The target was a methyltransferase from Planomonospora, possibly a single domain of it, and the binder was an antibody Fv.

Target sequence: MTPDPVSAPPLEAELARAWLRRWDARQERYVADREGRFTVIGDVLVHALAGCARPFVLDLGCGPGSLSVRVAGRLPSAQVVGVDSDPLLLALARGACPRAVRFVEADLRLPGWSALLVRGYRRAARMLRRTCVSSPVR

Starting design: VH: EVQLVESGGGLVQPGGSLRLSCSASGFTVSDYIMHWVRQVPGKGLVWISFTLLTDDFTAYADSVRGRFIISRDNAKNTLYLEMNNLRGEDTAVYYCARDRDSIEDWGQGTLVTVSS VL: DIQLTQSPDSLAVSLGERATINCKSSQSLYDEDFNEQELNWYQQRPGQPPRLLIHWGSTRESGVPDRFSGSGFGTDFTLTITSLQAEDVAIYYCQQDLNVPLTFGQGTKLEIK

Structure prediction before any mutation:
């Protein structure tokens, strides 16, 4: 029996969602049209992955899951994996996002390292007959 | 320098269980697709399972699905194969291997013998 | 499942001569998204683990001598060993990693005549 990778209780999930909402509101003050960027990324992914039965999306530098959760909403059939080096942000992401969205702690300091991780996920997705693999811009 | 060292093989009775370990050095197991492949002595190679990070990217050959569980311990940089309800046809040398563009780096193998 | 059938099952070749091993797949191994043939070749000497020789149909691995070459497209692939040497005595396997379950050919035993 494998350990349950996501088991946040309902109360912790509400707290995590509240923190994510505050995070998004704060980031909007510092990043021009951040919500608009998420919308554009979502639109591009919907078009690029149109007709894919089992799409796969990798969100590099996902933080607390702001983009990952929005992608999962736009593409409910997609497997979404967020990757970040900050374990506290990932804990918030796991609590705030649907259980189907998976979050992985990885050291992204080395540029070659993130390319290697993307290659591994693309190969695994292909071998599992997932037809489309995409990694959104940032 | 990449190294993979399998251990935990041995003699077990039919219906029994065994857990194989694959200790990795020179790379981080969680960064790569990791495989188990087996070979009956004097016979060909048979792919068993792979995993990448999460259970969502894990697969099994039909002959072992439901009986074998691939897993890893990232803190120990070690890959595992839990083998349950073992049968005579599971007798083989078991290899762990790292995948990059293909299955490239192999361990030395560990022998599992399932016999009364 | 993708079946790989190698031919011949065994062959004996004189030192310095050419050996040719064929692998036929039950379906195309061309991956349009990656623009590559998902066919690999392995050498296994007695008592040793397999050693990757060729991936993507024709790409020789680092440290593999030039006398080993792979060719083919789609369903038909060939491993060629020129100037055969004594250390080339082994069993050779083709393998596909386009789709789960990953599969190997039955193997071709190469001996010195």
């Amino acid at each position: 029996m494998t350990p349950d990778p996501v088991s946040a209780p309902p109360l912790e999930a509400e707290l995590a969602r509240a923190w994510l909402r505050r995070w998004d509101a704060r980031q909007e003050r510092y990043v021009a049209d951040r919500e608009g960027r998420f919308t554009v990324i979502g639109d591009v992914l919907v078009h690029a992955l149109a007709g894919c039965a089992r799409p796969f999306v990798l969100d590099l530098g996902c933080g607390p899951g702001s983009l990952s959760v929005r992608v999962a909403g736009r593409l409910p059939s997609a497997q979404v994996v967020g990757v970040d080096s900050d374990p506290l942000l990932l804990a918030l992401a796991r609590g705030a996002c649907p259980r189907a969205v998976r979050f992985v702690e990885a050291d992204l300091r080395l540029p070659g390292w993130s390319a290697l991780l993307v290659r591994g996920y693309r190969r695994a997705a292909r071998m599992l007959r997932r037809t489309c693999v995409s990694s959104p811009v940032r | 320098e990449v190294q993979l060292v399998e251990s935990g093989g041995g003699l077990v009775q039919p219906g029994g269980s065994l857990r194989l370990s694959c200790s990795a050095s020179g790379f981080t197991v969680s960064d790569y697709i990791m495989h188990w492949v087996r070979q009956v002595p004097g016979k060909g190679l048979v792919w068993i399972s792979f995993t990448l990070l999460t259970d969502d990217f894990t697969a099994y050959a039909d002959s072992v699905r439901g009986r074998f569980i691939i897993s890893r311990d990232n803190a120990k940089n070690t890959l595992y194969l839990e083998m349950n309800n073992l049968r005579g046809e599971d007798t083989a040398v078991y290899y762990c291997a790292r995948d990059r563009d293909s299955i490239e780096d192999w361990g030395q193998g560990t022998l599992v013998t399932v016999s009364s | 499942d993708i079946q790989l059938t190698q031919s011949p099952d065994s062959l004996a070749v004189s030192l310095g001569e050419r050996a040719t091993i064929n692998c036929k797949s039950s379906q195309s191994l061309y991956d349009e998204d990656f623009n590559e043939q998902e066919l690999n070749w392995y050498q296994q000497r007695p008592g040793q683990p397999p050693r990757l020789l060729i991936h993507w149909g024709s790409t020789r691995e680092s440290g593999v001598p030039d006398r080993f070459s792979g060719s083919g497209f789609g369903t038909d692939f060939t491993l060629t060993i020129t100037s055969l040497q004594a250390e080339d005595v082994a069993i050779y396997y083709c393998q596909q990693d386009l789709n789960v379950p990953l599969t190997f050919g039955q193997g071709t035993k190469l001996e010195i005549k």

The site centred on an arginine-rich helix, Leu116 to Leu128, and took in neighbouring strands and loops. Numbering is sequential along each chain; binder residues are marked VH or VL, and unmarked residues are the target's. All structures and binding effects here were predicted by computation, not measured.

## Mutant 1

Here VH Ile33Glu + Asp56Glu + Asp99Trp was examined. Predicted binding was greatly diminished, and no reliable pose emerged. VH Ile33 had packed against Arg123 and Ala124, VH Asp56 had engaged Gln79, Arg102 and Arg130, and VH Asp99 had formed a salt bridge with Arg123. No single mutation could be blamed.

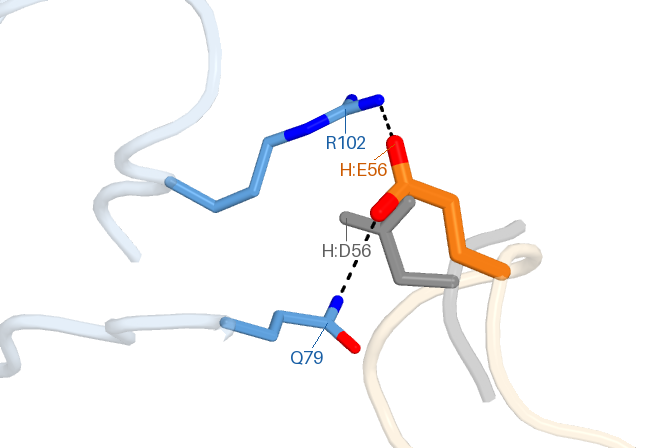
VH Asp56Glu near Gln79 and Arg102, with the old side chain gray, the new one orange and target residues blue. The close-ups each come from a single predicted structure, whose polar contacts are dashed; the description keeps to bonds found in a majority of the models.

## Mutant 2

With VH Thr54Glu + VH Ser102Val + VL Asp97Leu, the binder was expected to bind less tightly than the starting design. Its placement was uncertain. The VH residues had only grazed Arg102 and Arg123, respectively, so losing the salt bridge from VL Asp97 to Arg123 was the likeliest cause.

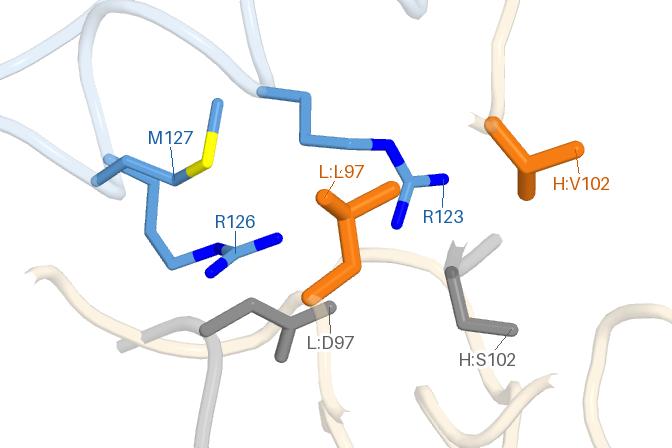
VL Asp97Leu and VH Ser102Val near Arg123, Arg126 and Met127.

## Mutant 3

The VH Leu52Val + VH Asp55Glu + VL Leu98Ser mutant's predicted affinity decreased sharply, with no dependable pose. Of the replaced residues, only VH Leu52 had packed firmly, against Gly120 and Tyr121. The shorter valine may have fallen short of that surface.

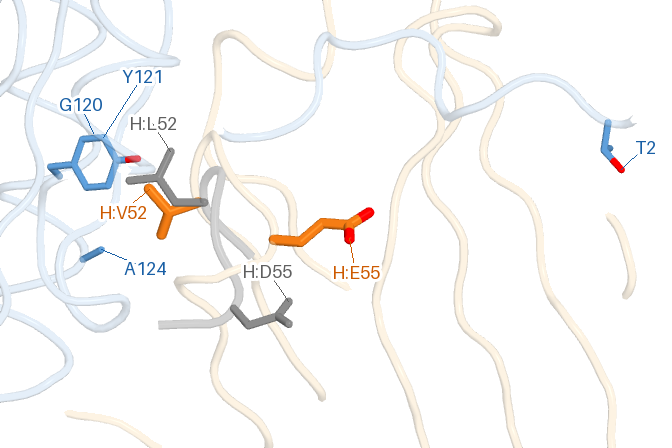
VH Leu52Val and Asp55Glu with Thr2, Gly120, Tyr121 and Ala124.

## Mutant 4

VH Tyr32Ile + VH Phe50Tyr + VL Leu102Asp made modelled binding much weaker and left the pose unresolved. VH Tyr32 had rested on Leu116, VH Phe50 on Met127 and Leu128, and VL Leu102 on Met127. A hydroxyl and a carboxylate probably suited that hydrophobic patch poorly.

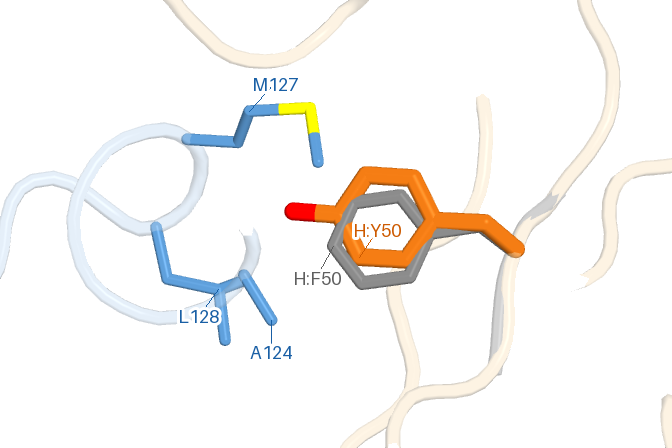
VH Phe50Tyr, laid onto the earlier pose, beside Ala124, Met127 and Leu128.

## Mutant 5

The VH Phe57Trp mutant lost predicted affinity and could not be placed reliably. The phenylalanine had nestled among the target's Phe56, Tyr121, Ala124, Ala125, Leu128 and Arg130, where the larger indole perhaps fitted less well.

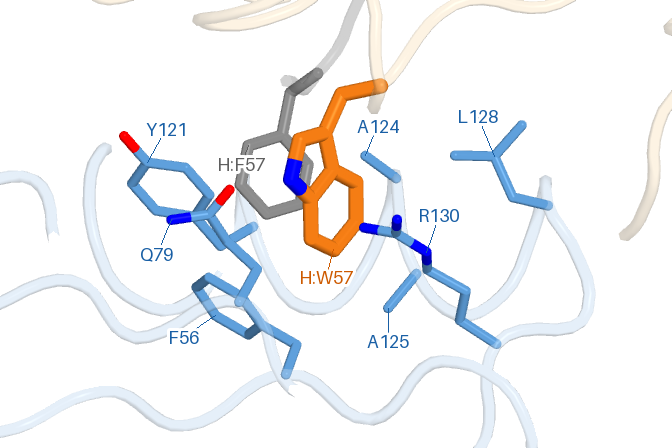
VH Phe57Trp among the target's Phe56, Tyr121, Ala124, Ala125 and Leu128.

## Mutant 6

The VH Asp31Asn + Asp56Trp + Asp101Asn mutant was predicted to bind more strongly than the starting design and became the best design so far.

In CDR-H1, VH Asn31 left Trp113 to pack on Asp107 and Leu117 and hydrogen-bond to the Asp107 backbone; removing its charge plausibly eased the approach to an acidic residue. In CDR-H2, VH Trp56 gave up the Arg102 salt bridge and Gln79 hydrogen bond but lay against Arg54, Phe56 and Gln79, keeping the backbone hydrogen bond with Arg130. In CDR-H3, VH Asn101 traded a salt bridge to Arg119 for a hydrogen bond, while VL Glu36 paired with that arginine. The credit could not be divided among the mutations.

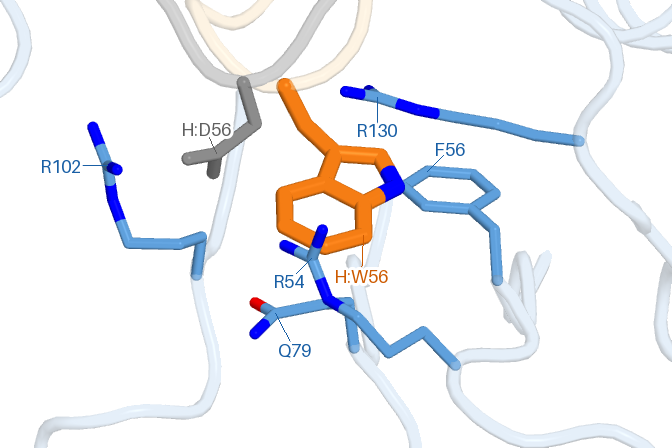
VH Asp56Trp with the target's Arg54, Phe56, Gln79, Arg102 and Arg130.

## Mutant 7

Here VH Phe50Gly was examined. Predicted binding was diminished relative to mutant 6. Glycine could not replace the ring's packing on Met127 and Leu128. The pose shifted, and contacts with Tyr121, Arg123 and Arg130 were lost elsewhere, suggesting that the ring helped seat the whole Fv.

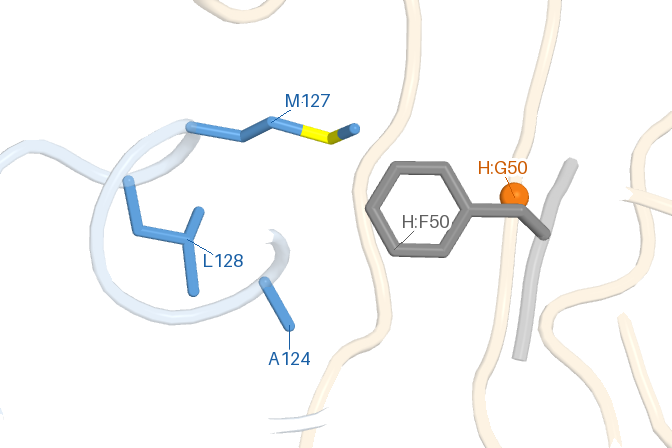
VH Phe50Gly beside Ala124, Met127 and Leu128.

## Mutant 8

With VL Asp97Trp, the binder was expected to bind far less tightly, and no credible pose was found. As in mutant 2, a hydrophobic residue replaced a CDR-L3 partner of Arg123, suggesting that the negative charge mattered.

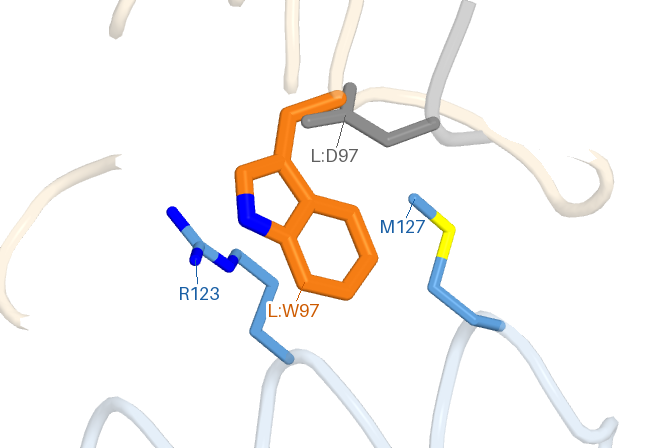
VL Asp97Trp near Arg123 and Met127.

## Mutant 9

The VH Leu52Lys mutant's computed affinity decreased steeply, and its pose was unresolved. Leucine had covered Gly120 and Tyr121. Lysine probably brought an unpaired charge onto this nonpolar face of an already positive helix.

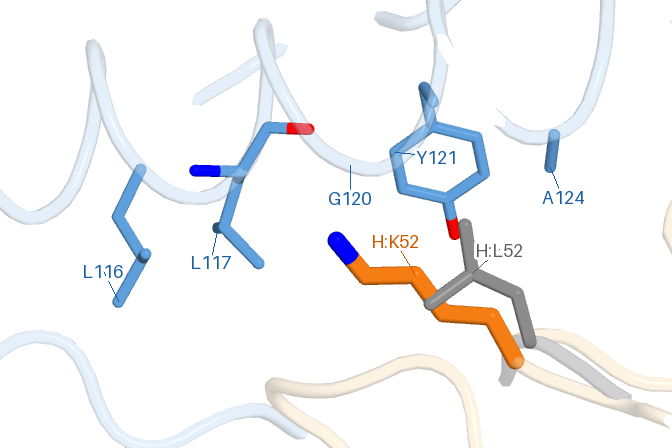
VH Leu52Lys, laid onto the earlier pose, near Leu117, Gly120, Tyr121 and Ala124.

## Mutant 10

VL Leu98Lys made predicted binding stronger, and the mutant became the best design so far. Leucine had only brushed Arg126 and Met127, whereas the lysine residue formed a backbone hydrogen bond with Arg126. VH Leu53 lost its packing on Tyr121. A subtle adjustment of CDR-L3 may have helped, since no contact showed a role for the new charge.

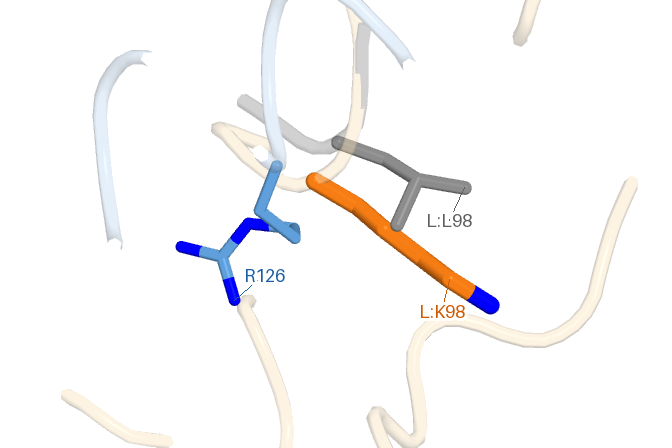
VL Leu98Lys beside Arg126.

## Mutant 11

The VH Phe57Trp mutant, now built on mutant 10, lost predicted affinity. Tryptophan touched the same residues as phenylalanine, but VH Trp56 lost the target's Phe56 and VL Lys98 lost its bond to Arg126. Renewed contacts from VH Leu53 to Tyr121 and VL Glu36 to Arg126 apparently did not compensate. The larger ring seemed to unsettle the surrounding fit.

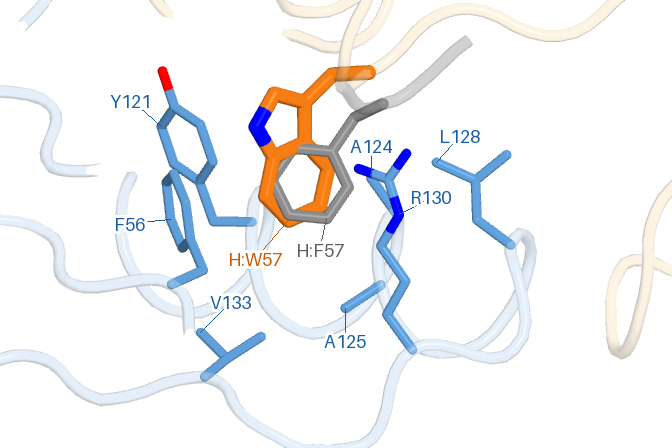
VH Phe57Trp with the target's Phe56, Tyr121, Ala124, Ala125 and Leu128.

## Mutant 12

The VH Trp56Asp + VH Phe57Asn + VL Lys98Leu mutant was predicted to bind much more weakly than the best design so far. The two reversions gave up packing on Arg54 and Phe56 and the backbone bond to Arg126. VH Asn57 still touched Tyr121 and hydrogen-bonded to Arg130, but left Phe56, Ala124, Ala125 and Leu128, probably a costly loss of hydrophobic contact.

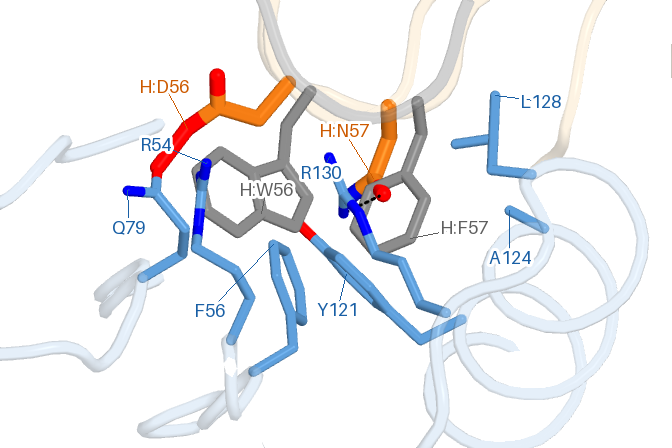
VH Trp56Asp and Phe57Asn with the target's Arg54, Phe56, Gln79, Tyr121, Leu128 and Arg130.

## Mutant 13

Here VL Val100Asp was examined. Predicted binding was greatly diminished, with no trustworthy pose. Valine had packed on Met127 and Leu128 and shared a backbone-to-backbone hydrogen bond with Met127. Despite the target's many arginines, this spot seemed too hydrophobic for a carboxylate.

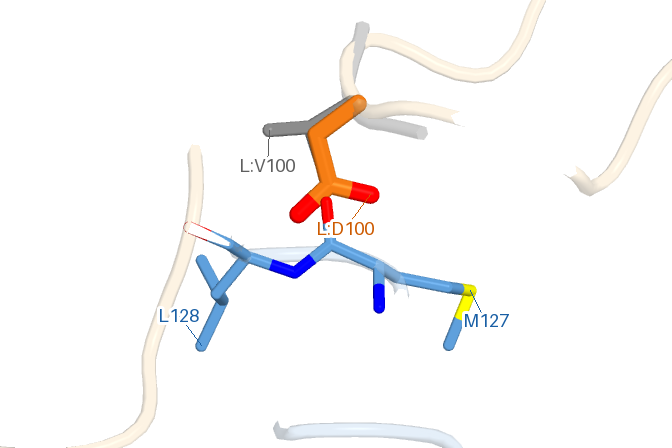
VL Val100Asp, laid onto the earlier pose, beside Met127 and Leu128.

## Mutant 14

With VH Asp99Gly, the binder was expected to bind far less tightly. The salt bridge to Arg123 vanished, and glycine made no lasting contact. That charge pair was probably central, though glycine may also have loosened CDR-H3.

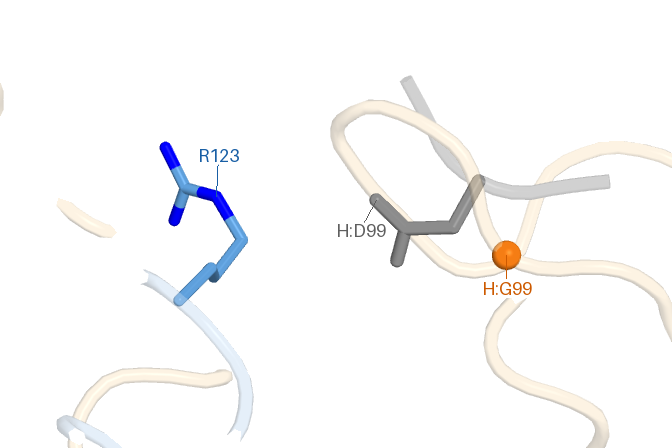
VH Asp99Gly beside Arg123.

## Mutant 15

The VL Leu102Phe mutant's predicted affinity decreased markedly, and it could not be positioned with confidence. Leucine had packed on Met127. Phenylalanine is also hydrophobic, so its bulk or shape was the likely problem.

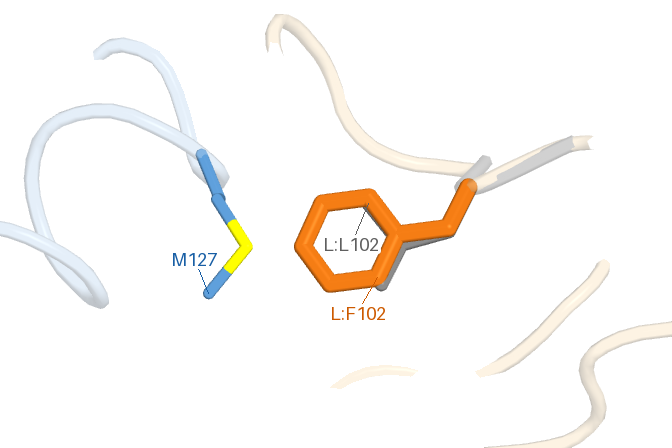
VL Leu102Phe, laid onto the earlier pose, beside Met127.

## Mutant 16

VH Leu53Phe + VH Phe57Ile + VL Asn99Asp made modelled binding much weaker. VH Phe53 gained packing on Tyr121, and VL Asp99 turned a hydrogen bond to Arg129 into a salt bridge. However, VH Ile57 kept only Phe56 and Tyr121, the pose shifted, and backbone bonds with Arg126 and Arg130 disappeared. Poorer filling by isoleucine may have outweighed the gains.

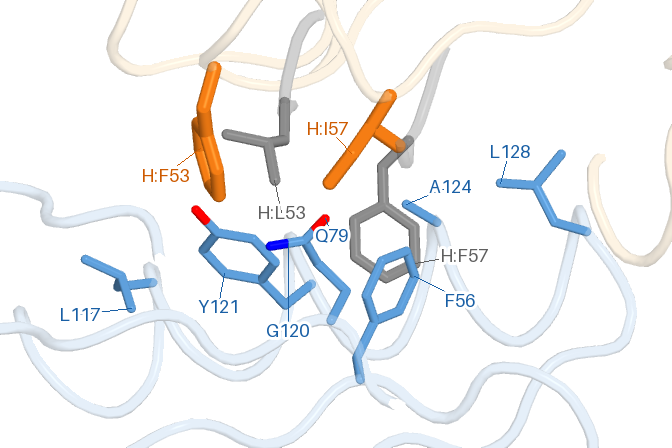
VH Phe57Ile and Leu53Phe with the target's Phe56, Tyr121, Ala124 and Leu128.

## Mutant 17

The VH Leu52Phe mutant gained predicted affinity over mutant 10 and was kept. Leucine had by then packed only on Tyr121, whereas phenylalanine spanned Leu117, Gly120, Tyr121 and Ala124. Glycine and alanine leave a shallow hollow on a helix, which the flat ring presumably filled.

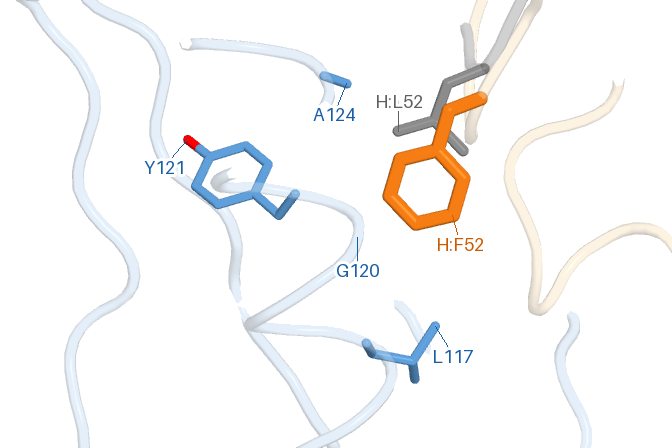
VH Leu52Phe against Leu117, Gly120, Tyr121 and Ala124.

## The resulting design

Mutant 17 was the best overall, carrying VH Asp31Asn + Leu52Phe + Asp56Trp + Asp101Asn and VL Leu98Lys. Its interface was modelled with confidence, and its predicted binding was far stronger than the starting design's.

Final design: VH: EVQLVESGGGLVQPGGSLRLSCSASGFTVSNYIMHWVRQVPGKGLVWISFTFLTDWFTAYADSVRGRFIISRDNAKNTLYLEMNNLRGEDTAVYYCARDRNSIEDWGQGTLVTVSS VL: DIQLTQSPDSLAVSLGERATINCKSSQSLYDEDFNEQELNWYQQRPGQPPRLLIHWGSTRESGVPDRFSGSGFGTDFTLTITSLQAEDVAIYYCQQDKNVPLTFGQGTKLEIK

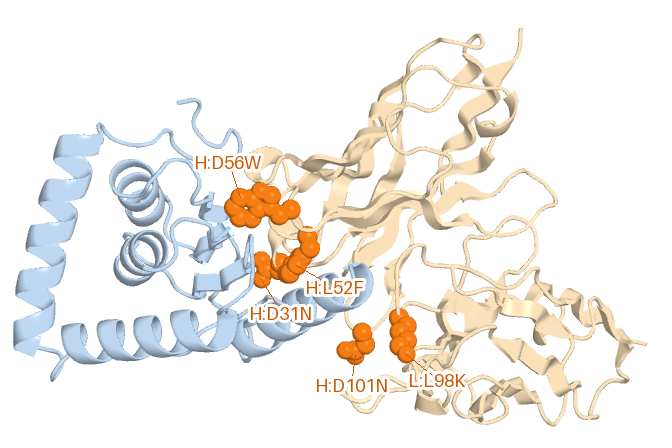
The final complex, with the target pale blue, the binder pale orange and the side chains changed from the start as orange spheres.

The predictions favored closely fitted hydrophobic residues along the helix's nonpolar face: phenylalanine at VH 52 over Gly120, at VH 57 between the target's Phe56 and Leu128, and at VH 50 against Met127 and Leu128, with VL Val100 and VL Leu102 also covering Met127. They favored acids facing the arginines, especially VH Asp99 and VL Asp97 at Arg123, while VL Asp31 and VL Glu38 paired with Arg126. Toward the edges, they favored VL Lys98 and, as a set, VH Asn31, Trp56 and Asn101.

They disfavored removing either aspartate at Arg123, placing charge on the nonpolar face, stripping the ring from VH 50, and enlarging VH Phe57 or VL Leu102. Extra bulk was favored on that face only at VH 52, where the helix appeared to leave room.